Q: What is the target, and where does the antibody Fv sit on it?

The target sequence: MAARPPQNDTSEPDSIEFGIAALADDVDTADIDYPADATEITRALDDVSVPIDAAGNTVAISDALAAAPKDRFDSRRDLLETLHPVFEEFRAKASKSLMGRLRSLVPF

The starting Fv: VH: EVQLVESGGGLVQPGGSLRLSCAASGFTIDDYYMHWVRQAPGKGLEWVAKIHLYKDSTYYADSVKGRFTISADTSKNTAYLQMNSLRAEDTAVYYCSRNLGGSSTSGMAYWGQGTLVTVSS VL: DIQMTQSPSSLSASVGDRVTITCRASQDIVNNLAWYQQKPGKAPKLLIYSTFMEASGVPSRFSGSRSGTDFTLTISSLQPEDFATYYCQQLFSKGPDTFGQGTKVEIK

In silico complex, binder last:
């Protein structure tokens, strides 16, 4: 007897994506003609702000592209692979700032 | 290499006008917010205005609204600040600046050397 | 209108001291806050953007943090080149980009 799985309980994981996973959706809906430079990508994405964590931190695609080691991209894969470490650095800094703040509040 | 060079500062009487220029190189000004920030002698920084040509977006500080106009010329890669009805309190070093990235929220990473405007009788 | 209340207005410290400077925003600005260093006769230099991201070439002794609308710049071990005036700036996207009034850090 195949039971239908609960349809509501797991539907939200697809809508909670961060960094490269969230950007990939925007890139797939954009009409980017590769090769493209950072300006063309920013305009195609309407400078979308990409969520980087569950705490509500975001970074605009134009700011992520400014932090990348290059400004011209040959494909979707090239773009996403180049930006992955950029988003991870933003997330790491956000996490470190929270941990540092918590430590500074401990009087003893 | 990103460079910003301000010019056009000088001595002007109250009620006068002056136009500042910010010549940019190393990037196309259409794609970034360009800012003017001023600093009166011995005082702190005061944000004045910003423009993004591609987004067709301009903003002004209340202290200059209606008197100052920010503009840019893509063919010369130059931003401008037209200052009219100048007052003594407009006396300052005027800096041109660009954000780090394309958003207005990314911090002002690039600055010129500043140009001095003195408004005095 | 978003007001930035920066404190203290000045402080005296010795090389090696831990220094903290605070800014309070009059409303929620998320992480849209930058910190600048300015030395006499020079343009400001971006230190921190997005509350906790170090700009390129900024020494690791500089860090930023947030608790609600309270923002902190920390210099973990003050160096001789760190005697300067520091400014915070809110960059909340719809309107003026207001600076705090500054904090002068002086040698003791």
């Amino acid at each position: 007897m195949a039971a239908r799985p609960p349809q509501n309980d797991t539907s939200e994981p697809d809508s909670i994506e961060f960094g490269i996973a969230a950007l990939a959706d925007d890139v797939d809906t954009a009409d980017i003609d590769y090769p493209a430079d950072a300006t063309e990508i920013t305009r195609a994405l309407d400078d979308v702000s990409v969520p980087i964590d569950a705490a509500g931190n975001t970074v605009a695609i134009s700011d992520a592209l400014a932090a990348a080691p290059k400004d011209r991209f040959d494909s979707r894969r090239d773009l996403l692979e180049t930006l992955h470490p950029v988003f991870e650095e933003f997330r790491a800094k956000a996490s470190k700032s929270l941990m540092g703040r918590l430590r500074s509040l401990v009087p003893f | 290499e990103v460079q910003l060079v301000e010019s056009g500062g000088g001595l002007v009487q109250p009620g006068g006008s002056l136009r500042l220029s910010c010549a940019a190189s190393g990037f196309t000004i259409d794609d970034y917010y360009m800012h003017w920030v001023r600093q009166a002698p011995g005082k702190g920084l005061e944000w004045v205005a910003k423009i993004h040509l591609y987004k067709d977006s301009t903003y002004y500080a209340d202290s200059v609204k209606g008197r100052f106009t920010i503009s840019a010329d893509t063919s010369k890669n130059t931003a401008y600040l037209q200052m009219n009805s100048l007052r003594a309190e407009d006396t300052a070093v005027y800096y041109c600046s660009r954000n780090l990235g394309g958003s207005s929220t990314s911090g002002m990473a690039y600055w010129g050397q500043g140009t001095l405007v003195t408004v005095s009788s | 209108d978003i007001q930035m209340t920066q404190s203290p207005s000045s402080l005296s410290a010795s090389v090696g001291d831990r220094v903290t400077i605070t800014c309070r925003a009059s409303q929620d600005i998320v992480n849209n806050l930058a910190w600048y260093q300015q030395k006499p006769g020079k343009a400001p230099k971006l230190l921190i953007y997005s509350t906790f991201m170090e700009a390129s070439g900024v020494p690791s002794r500089f860090s930023g943090s947030r608790s609600g609308t309270d923002f902190t710049l920390t210099i973990s071990s003050l160096q001789p080149e760190d005697f300067a005036t520091y400014y915070c700036q809110q960059l909340f996207s719809k309107g003026p980009d207001t600076f705090g009034q500054g904090t002068k850090v002086e040698i003791k």

A: The target is a DUF2795 domain-containing protein. The site spans helical stretches around R43, D63 and F90, plus nearby strands and loops. Initially, VH meets target T39, R43, D47, S62 and D63, while VL mainly covers the helix bearing F90 and K93. Every structure and binding outcome here is computed, with no experiment behind it. Numbering runs sequentially along each chain.

Q: What does VH S103Q with VL F52L do?

A: The pair is predicted to be deleterious. VH S103, in CDR-H3, hydrogen-bonds to target S62 and D63, while VL F52, in CDR-L2, lies against target K93, A94 and S97. Glutamine may be too long or leucine a poor substitute for the ring, but the variant cannot be placed reliably, and neither edit is isolated.

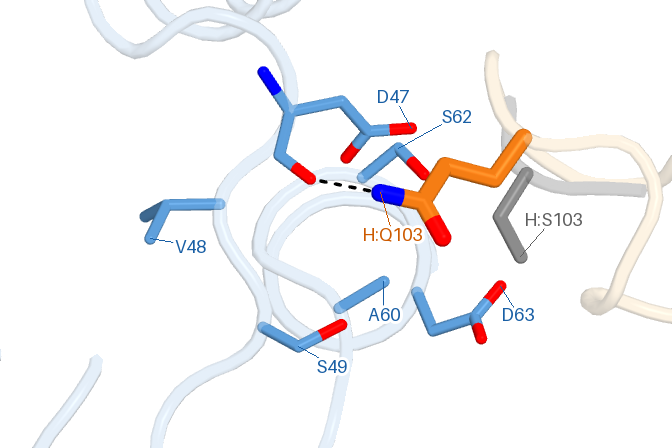
VH S103Q near target D47, S62 and D63, with the old side chain gray, the new one orange and target residues blue. In every panel, a dashed line is a polar contact in that particular model; some don't hold up in repeat predictions, and the text doesn't count them.

Q: How about VH G101P?

A: Predicted binding is reduced. This CDR-H3 glycine only grazes target S62, D63 and A66, yet proline leaves the binding mode uncertain. The loop may need a backbone shape that proline forbids.

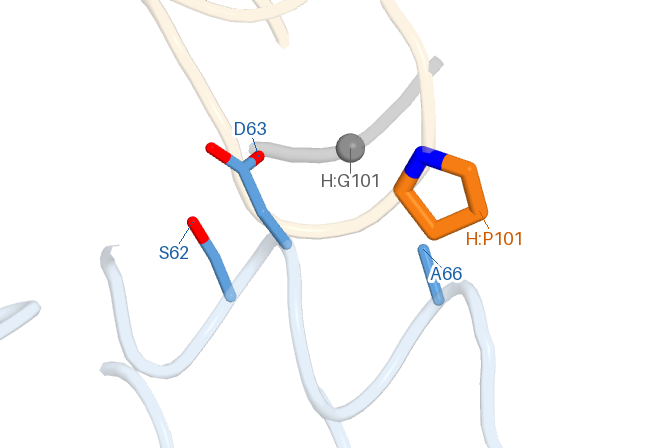
VH G101P laid onto the earlier pose, beside target S62, D63 and A66.

Q: And VH Y54R with VL M53F?

A: Together they reduce predicted binding. VH Y54, in CDR-H2, rests on target R43, and VL M53, in CDR-L2, fits against target E89, F90 and K93. Arginine might repel target R43, or rigid phenylalanine might fit less well than flexible methionine. There is no dependable structure to decide between these.

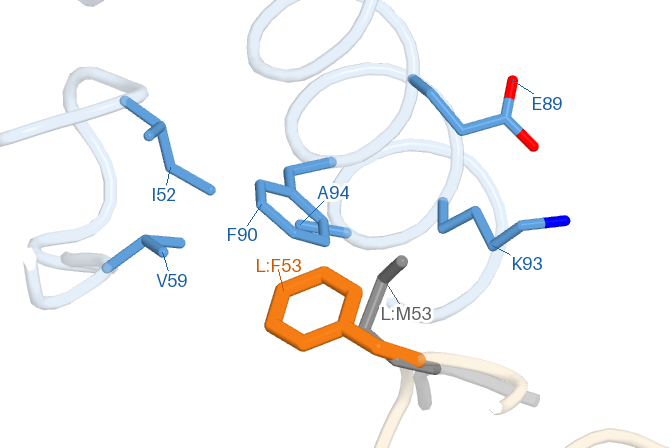
VL M53F among target E89, F90, K93 and A94.

Q: What happens with VL Y49E?

A: It is predicted to be deleterious. This framework tyrosine leans on target F90, and the glutamate variant finds no convincing placement. A carboxylate probably cannot replace the ring's packing surface.

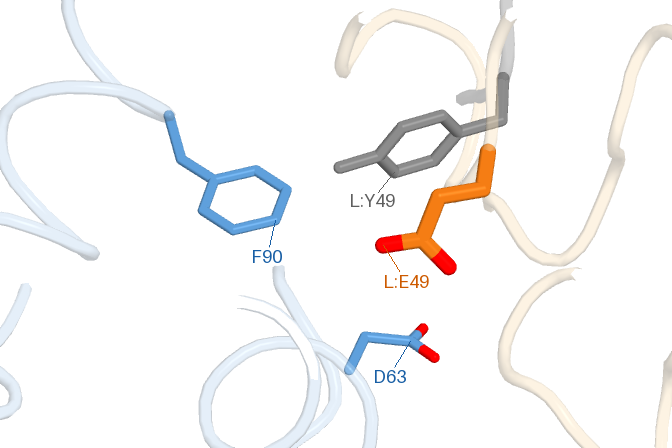
VL Y49E beside target D63 and F90.

Q: What about VH D31N/S103D/T105P?

A: Predicted binding is reduced, so the starting design remains the parent sequence. In CDR-H1, VH D31 hydrogen-bonds to target T39 and forms a salt bridge with R43, which neutral asparagine cannot keep. VH S103D brings negative charge toward target D63, and proline may distort the loop where VH T105 brushes that same residue. Any could contribute, as the new contacts are unresolved.

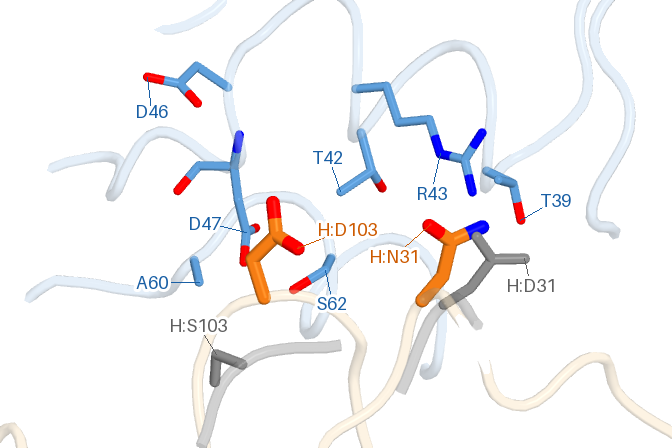
VH D31N/S103D laid onto the earlier pose, near target T39, R43, D47 and S62.

Q: How does a round of VH S103G with VL N32R/L91Y fare?

A: Predicted binding is improved, and this becomes the parent sequence. Neither VL position had a lasting contact before. Now VL R32, in CDR-L1, forms a salt bridge with target D47 and hydrogen-bonds to its backbone and to S49. VL Y91, in CDR-L3, touches and hydrogen-bonds to target D63. VH G103 gives up serine's bonds and only skims target T39 and T42.

The Fv also shifts, bringing VH L100 onto target A66 and VL S50 onto target D63, while VH K55 loses target D47 and VL Y49 leaves target F90. Longer hydrogen-bond donors plausibly suit this acidic surface, though no single edit can take the credit.

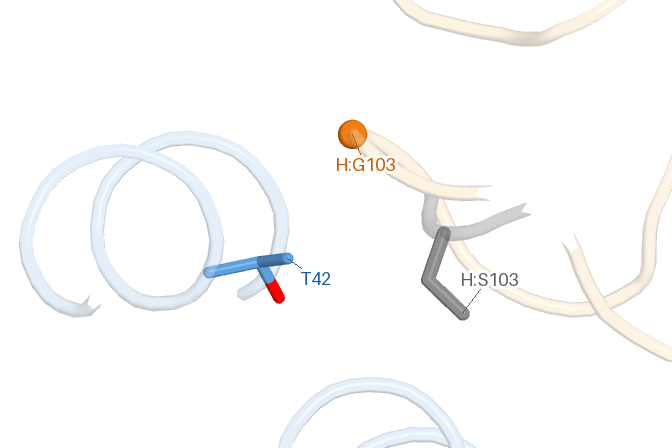
VH S103G near target T42, with the old binder laid onto the new pose.

Q: What comes of VL V30D/A55Q?

A: The pair is predicted to be beneficial and is carried forward. In CDR-L1, VL V30 grazes target T58, and aspartate grazes both S49 and T58. VL position 55, in CDR-L2, makes no stable contact either way. Aspartate may suit those hydroxyl-bearing neighbours, but the contacts do not really explain the gain.

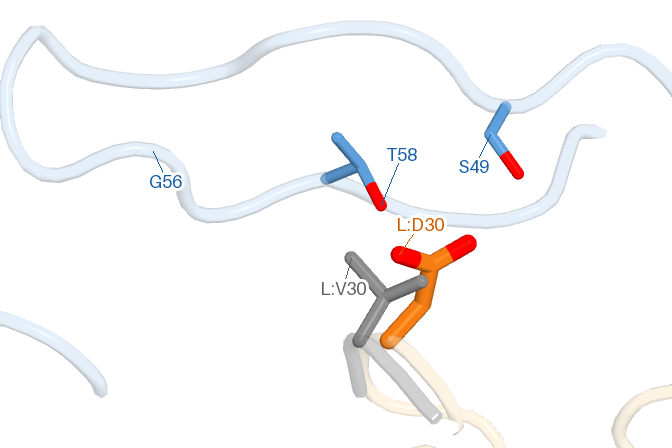
VL V30D beside target S49, G56 and T58.

Q: And VL G95L?

A: Predicted binding is essentially unchanged, and the edit is not kept. Neither residue at this CDR-L3 position engages the target consistently.

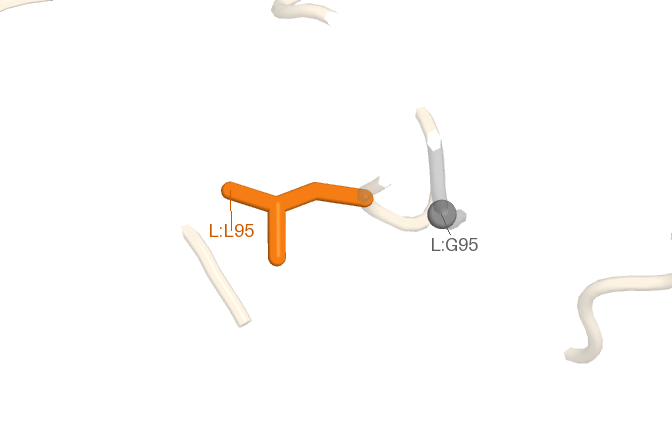
VL G95L, with no target residue close enough to draw.

Q: What does VH S104K do?

A: It reduces predicted binding. The CDR-H3 serine sits against target D47 and hydrogen-bonds to it. Lysine stays in contact but bonds through its backbone, forming no salt bridge, and VL S65 loses touch with target S97. Opposite charges apparently need suitable geometry as well as proximity.

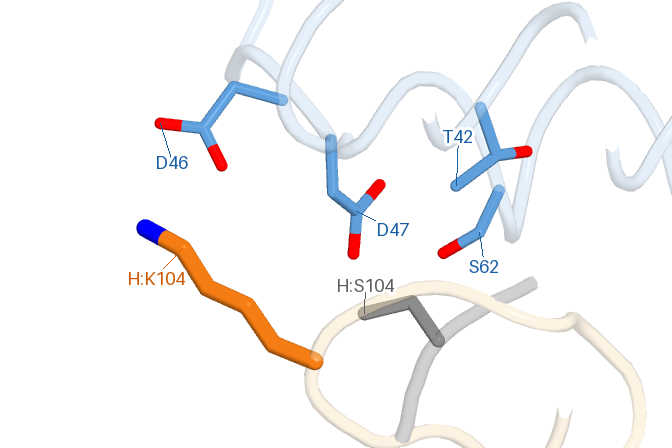
VH S104K near target T42, D46, D47 and S62.

Q: How about VH D31V/G101D with VL R32G?

A: This round is predicted to be strongly deleterious. In the parent sequence, VH D31 only brushes target T39 and VH G101 has no regular partner, whereas VL R32 holds target D47 by a salt bridge and a hydrogen bond. Losing arginine is a plausible cause, but the variant has no trustworthy placement and the VH edits may also matter.

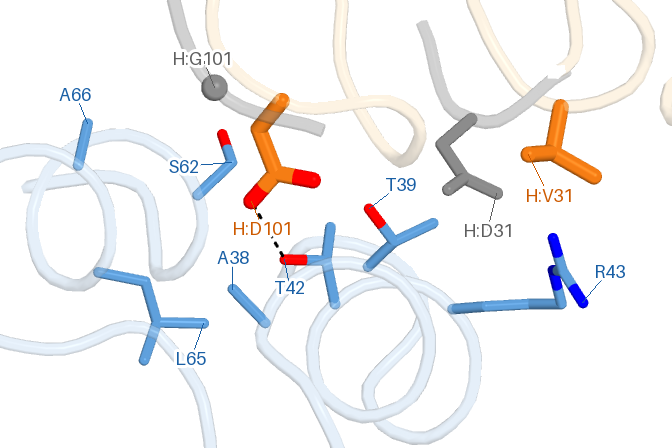
VH D31V/G101D near target T39, R43, S62 and A66.

Q: What happens with VH H52D?

A: Predicted binding is greatly improved, giving a new parent sequence. The CDR-H2 histidine has no persistent contact, while aspartate forms a salt bridge with target R43. Nearby, VH D31 settles against target T39 and bonds to R43 through its own backbone, and VH K55 pairs with target D46. Target D47 loses its bonds to VH S104 and VL R32, so matching the charge of target R43 seems to outweigh those losses.

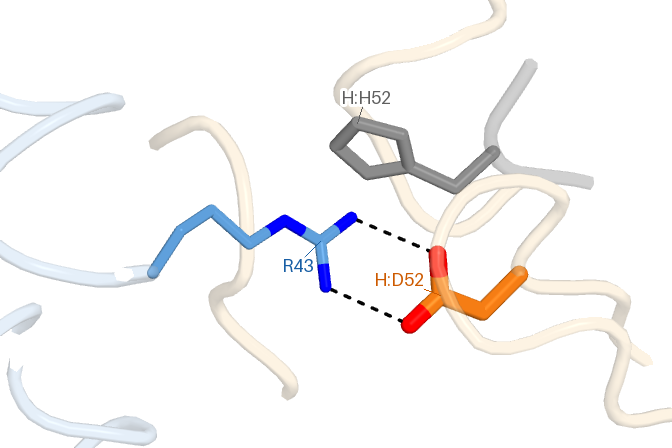
VH H52D beside target R43.

Q: And VH D31E with VL Y49W/F52Y?

A: Predicted binding is sharply reduced. VH E31 keeps the backbone bond to target R43 but leaves T39. VL Y49 by now rests on target D63 and A66 and hydrogen-bonds to the A67 backbone; tryptophan keeps only the packing. VL Y52 retains target K93 and A94 but loses phenylalanine's contacts with F90 and S97 and its backbone bond to K93.

VL S50 and M53 gain contacts, but VL D30 and N31 lose bonds to target T58 and N57. The fit may be too close for even these conservative edits in combination.

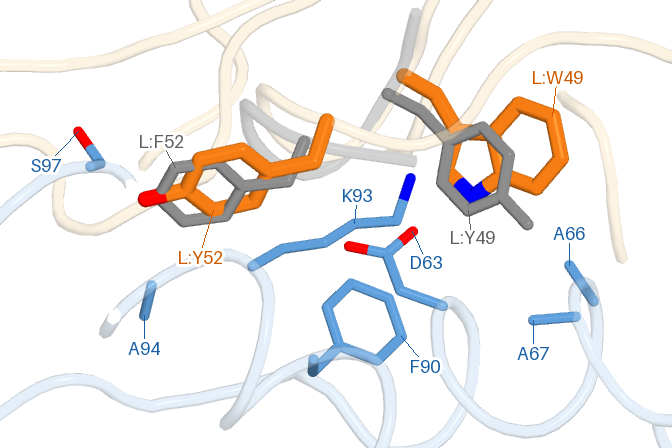
VL Y49W/F52Y among target D63, A66, A67, F90, K93 and S97.

Q: What about VH G103W with VL R32H/S50I?

A: The combination is predicted to be highly deleterious. VH W103 presses on target T39 and T42, where glycine made little contact, and VL I50, in CDR-L2, adds target F90 to serine's contact with D63. However, VL H32 loses arginine's hydrogen bonds to target S49 and T58 and its packing against A60. The salt bridge from VH D52 to target R43 also disappears. Extra hydrophobic contact apparently fails to repay these losses.

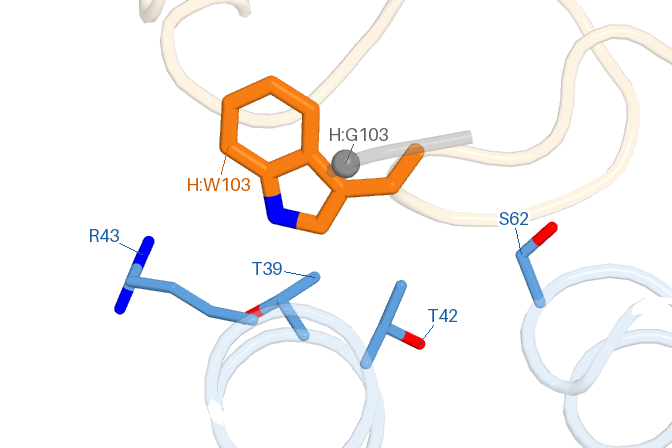
VH G103W near target T39, T42, R43 and S62.

Q: How does VL Y49D fare?

A: It greatly reduces predicted binding. Tyrosine's contacts are with target D63, A66 and A67, and no reliable complex emerges with aspartate. The short acid probably leaves a gap and may repel target D63.

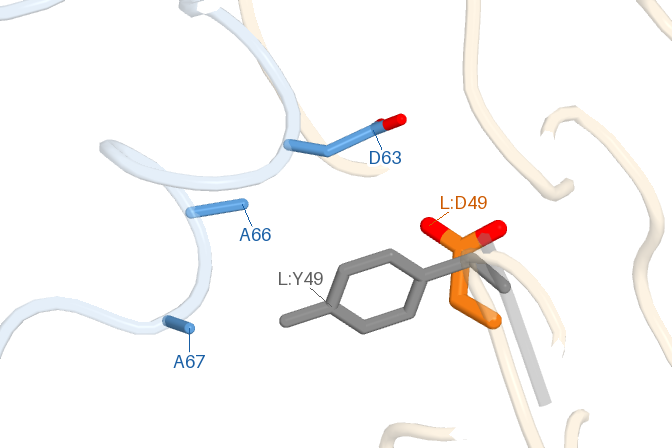
VL Y49D beside target D63, A66 and A67.

Q: And VL R32W/F52Q?

A: These edits are predicted to be strongly deleterious. They replace the arginine bonded to target S49 and T58 and the ring spanning target F90, K93, A94 and S97. Tryptophan probably cannot reproduce those bonds, nor glutamine that packing, although the new arrangement is too uncertain to show it.

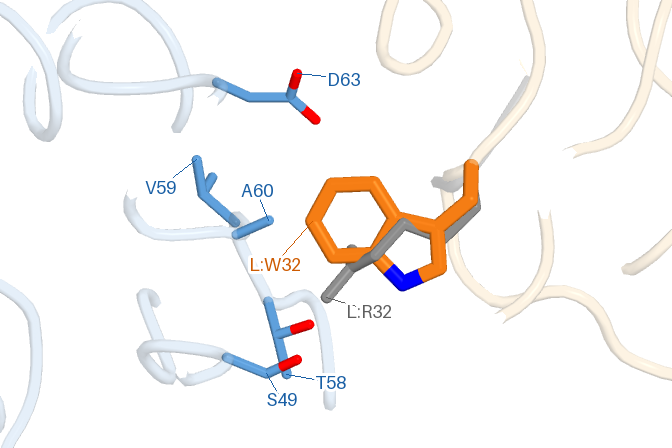
VL R32W laid onto the earlier pose, near target S49, T58 and A60.

Q: Which design comes out best overall?

A: It carries VH H52D/S103G and VL V30D/N32R/A55Q/L91Y, with a confidently modelled interface and predicted binding greatly improved over the start.

Its sequence: VH: EVQLVESGGGLVQPGGSLRLSCAASGFTIDDYYMHWVRQAPGKGLEWVAKIDLYKDSTYYADSVKGRFTISADTSKNTAYLQMNSLRAEDTAVYYCSRNLGGGSTSGMAYWGQGTLVTVSS VL: DIQMTQSPSSLSASVGDRVTITCRASQDIDNRLAWYQQKPGKAPKLLIYSTFMEQSGVPSRFSGSRSGTDFTLTISSLQPEDFATYYCQQYFSKGPDTFGQGTKVEIK

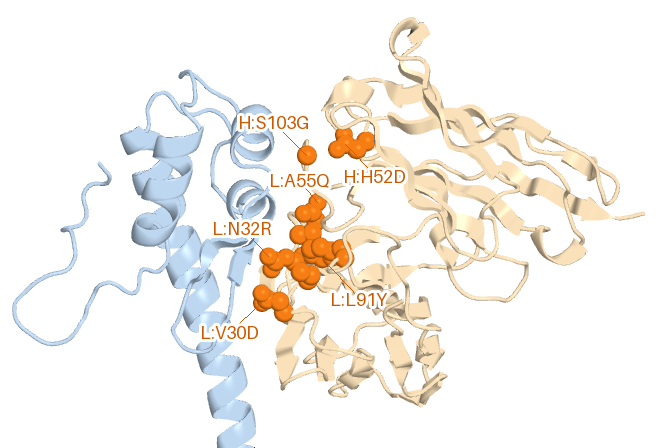
The whole final complex, with the target pale blue, the binder pale orange and side chains that differ from the start as orange spheres.

Q: What does this target want from a binder?

A: On VH, the predictions favor matched charges. The clearest case is VH D52 opposite target R43, supported by a single edit. VH D31 and Y54 also contact that arginine, and VH K55 pairs with target D46. In CDR-H3 they favor small residues: glycine at VH 101 and 103, and serine at VH 104 and 106 for hydrogen bonds to target S62 and D63.

On VL, they favor polar D30, N31 and R32 against target S49, N57 and T58, and tyrosines at VL 49 and 91 around target D63. VL F52 and M53 supply hydrophobic surface for the helix bearing target F90, while VL E54 pairs with target K93. Support for VL R32 and F52 comes only from combined edits, though every round replacing either reduces predicted binding.

The predictions disfavor acids at VL 49, proline at VH 101, lysine at VH 104, and added bulk that comes at the cost of established hydrogen bonds and salt bridges.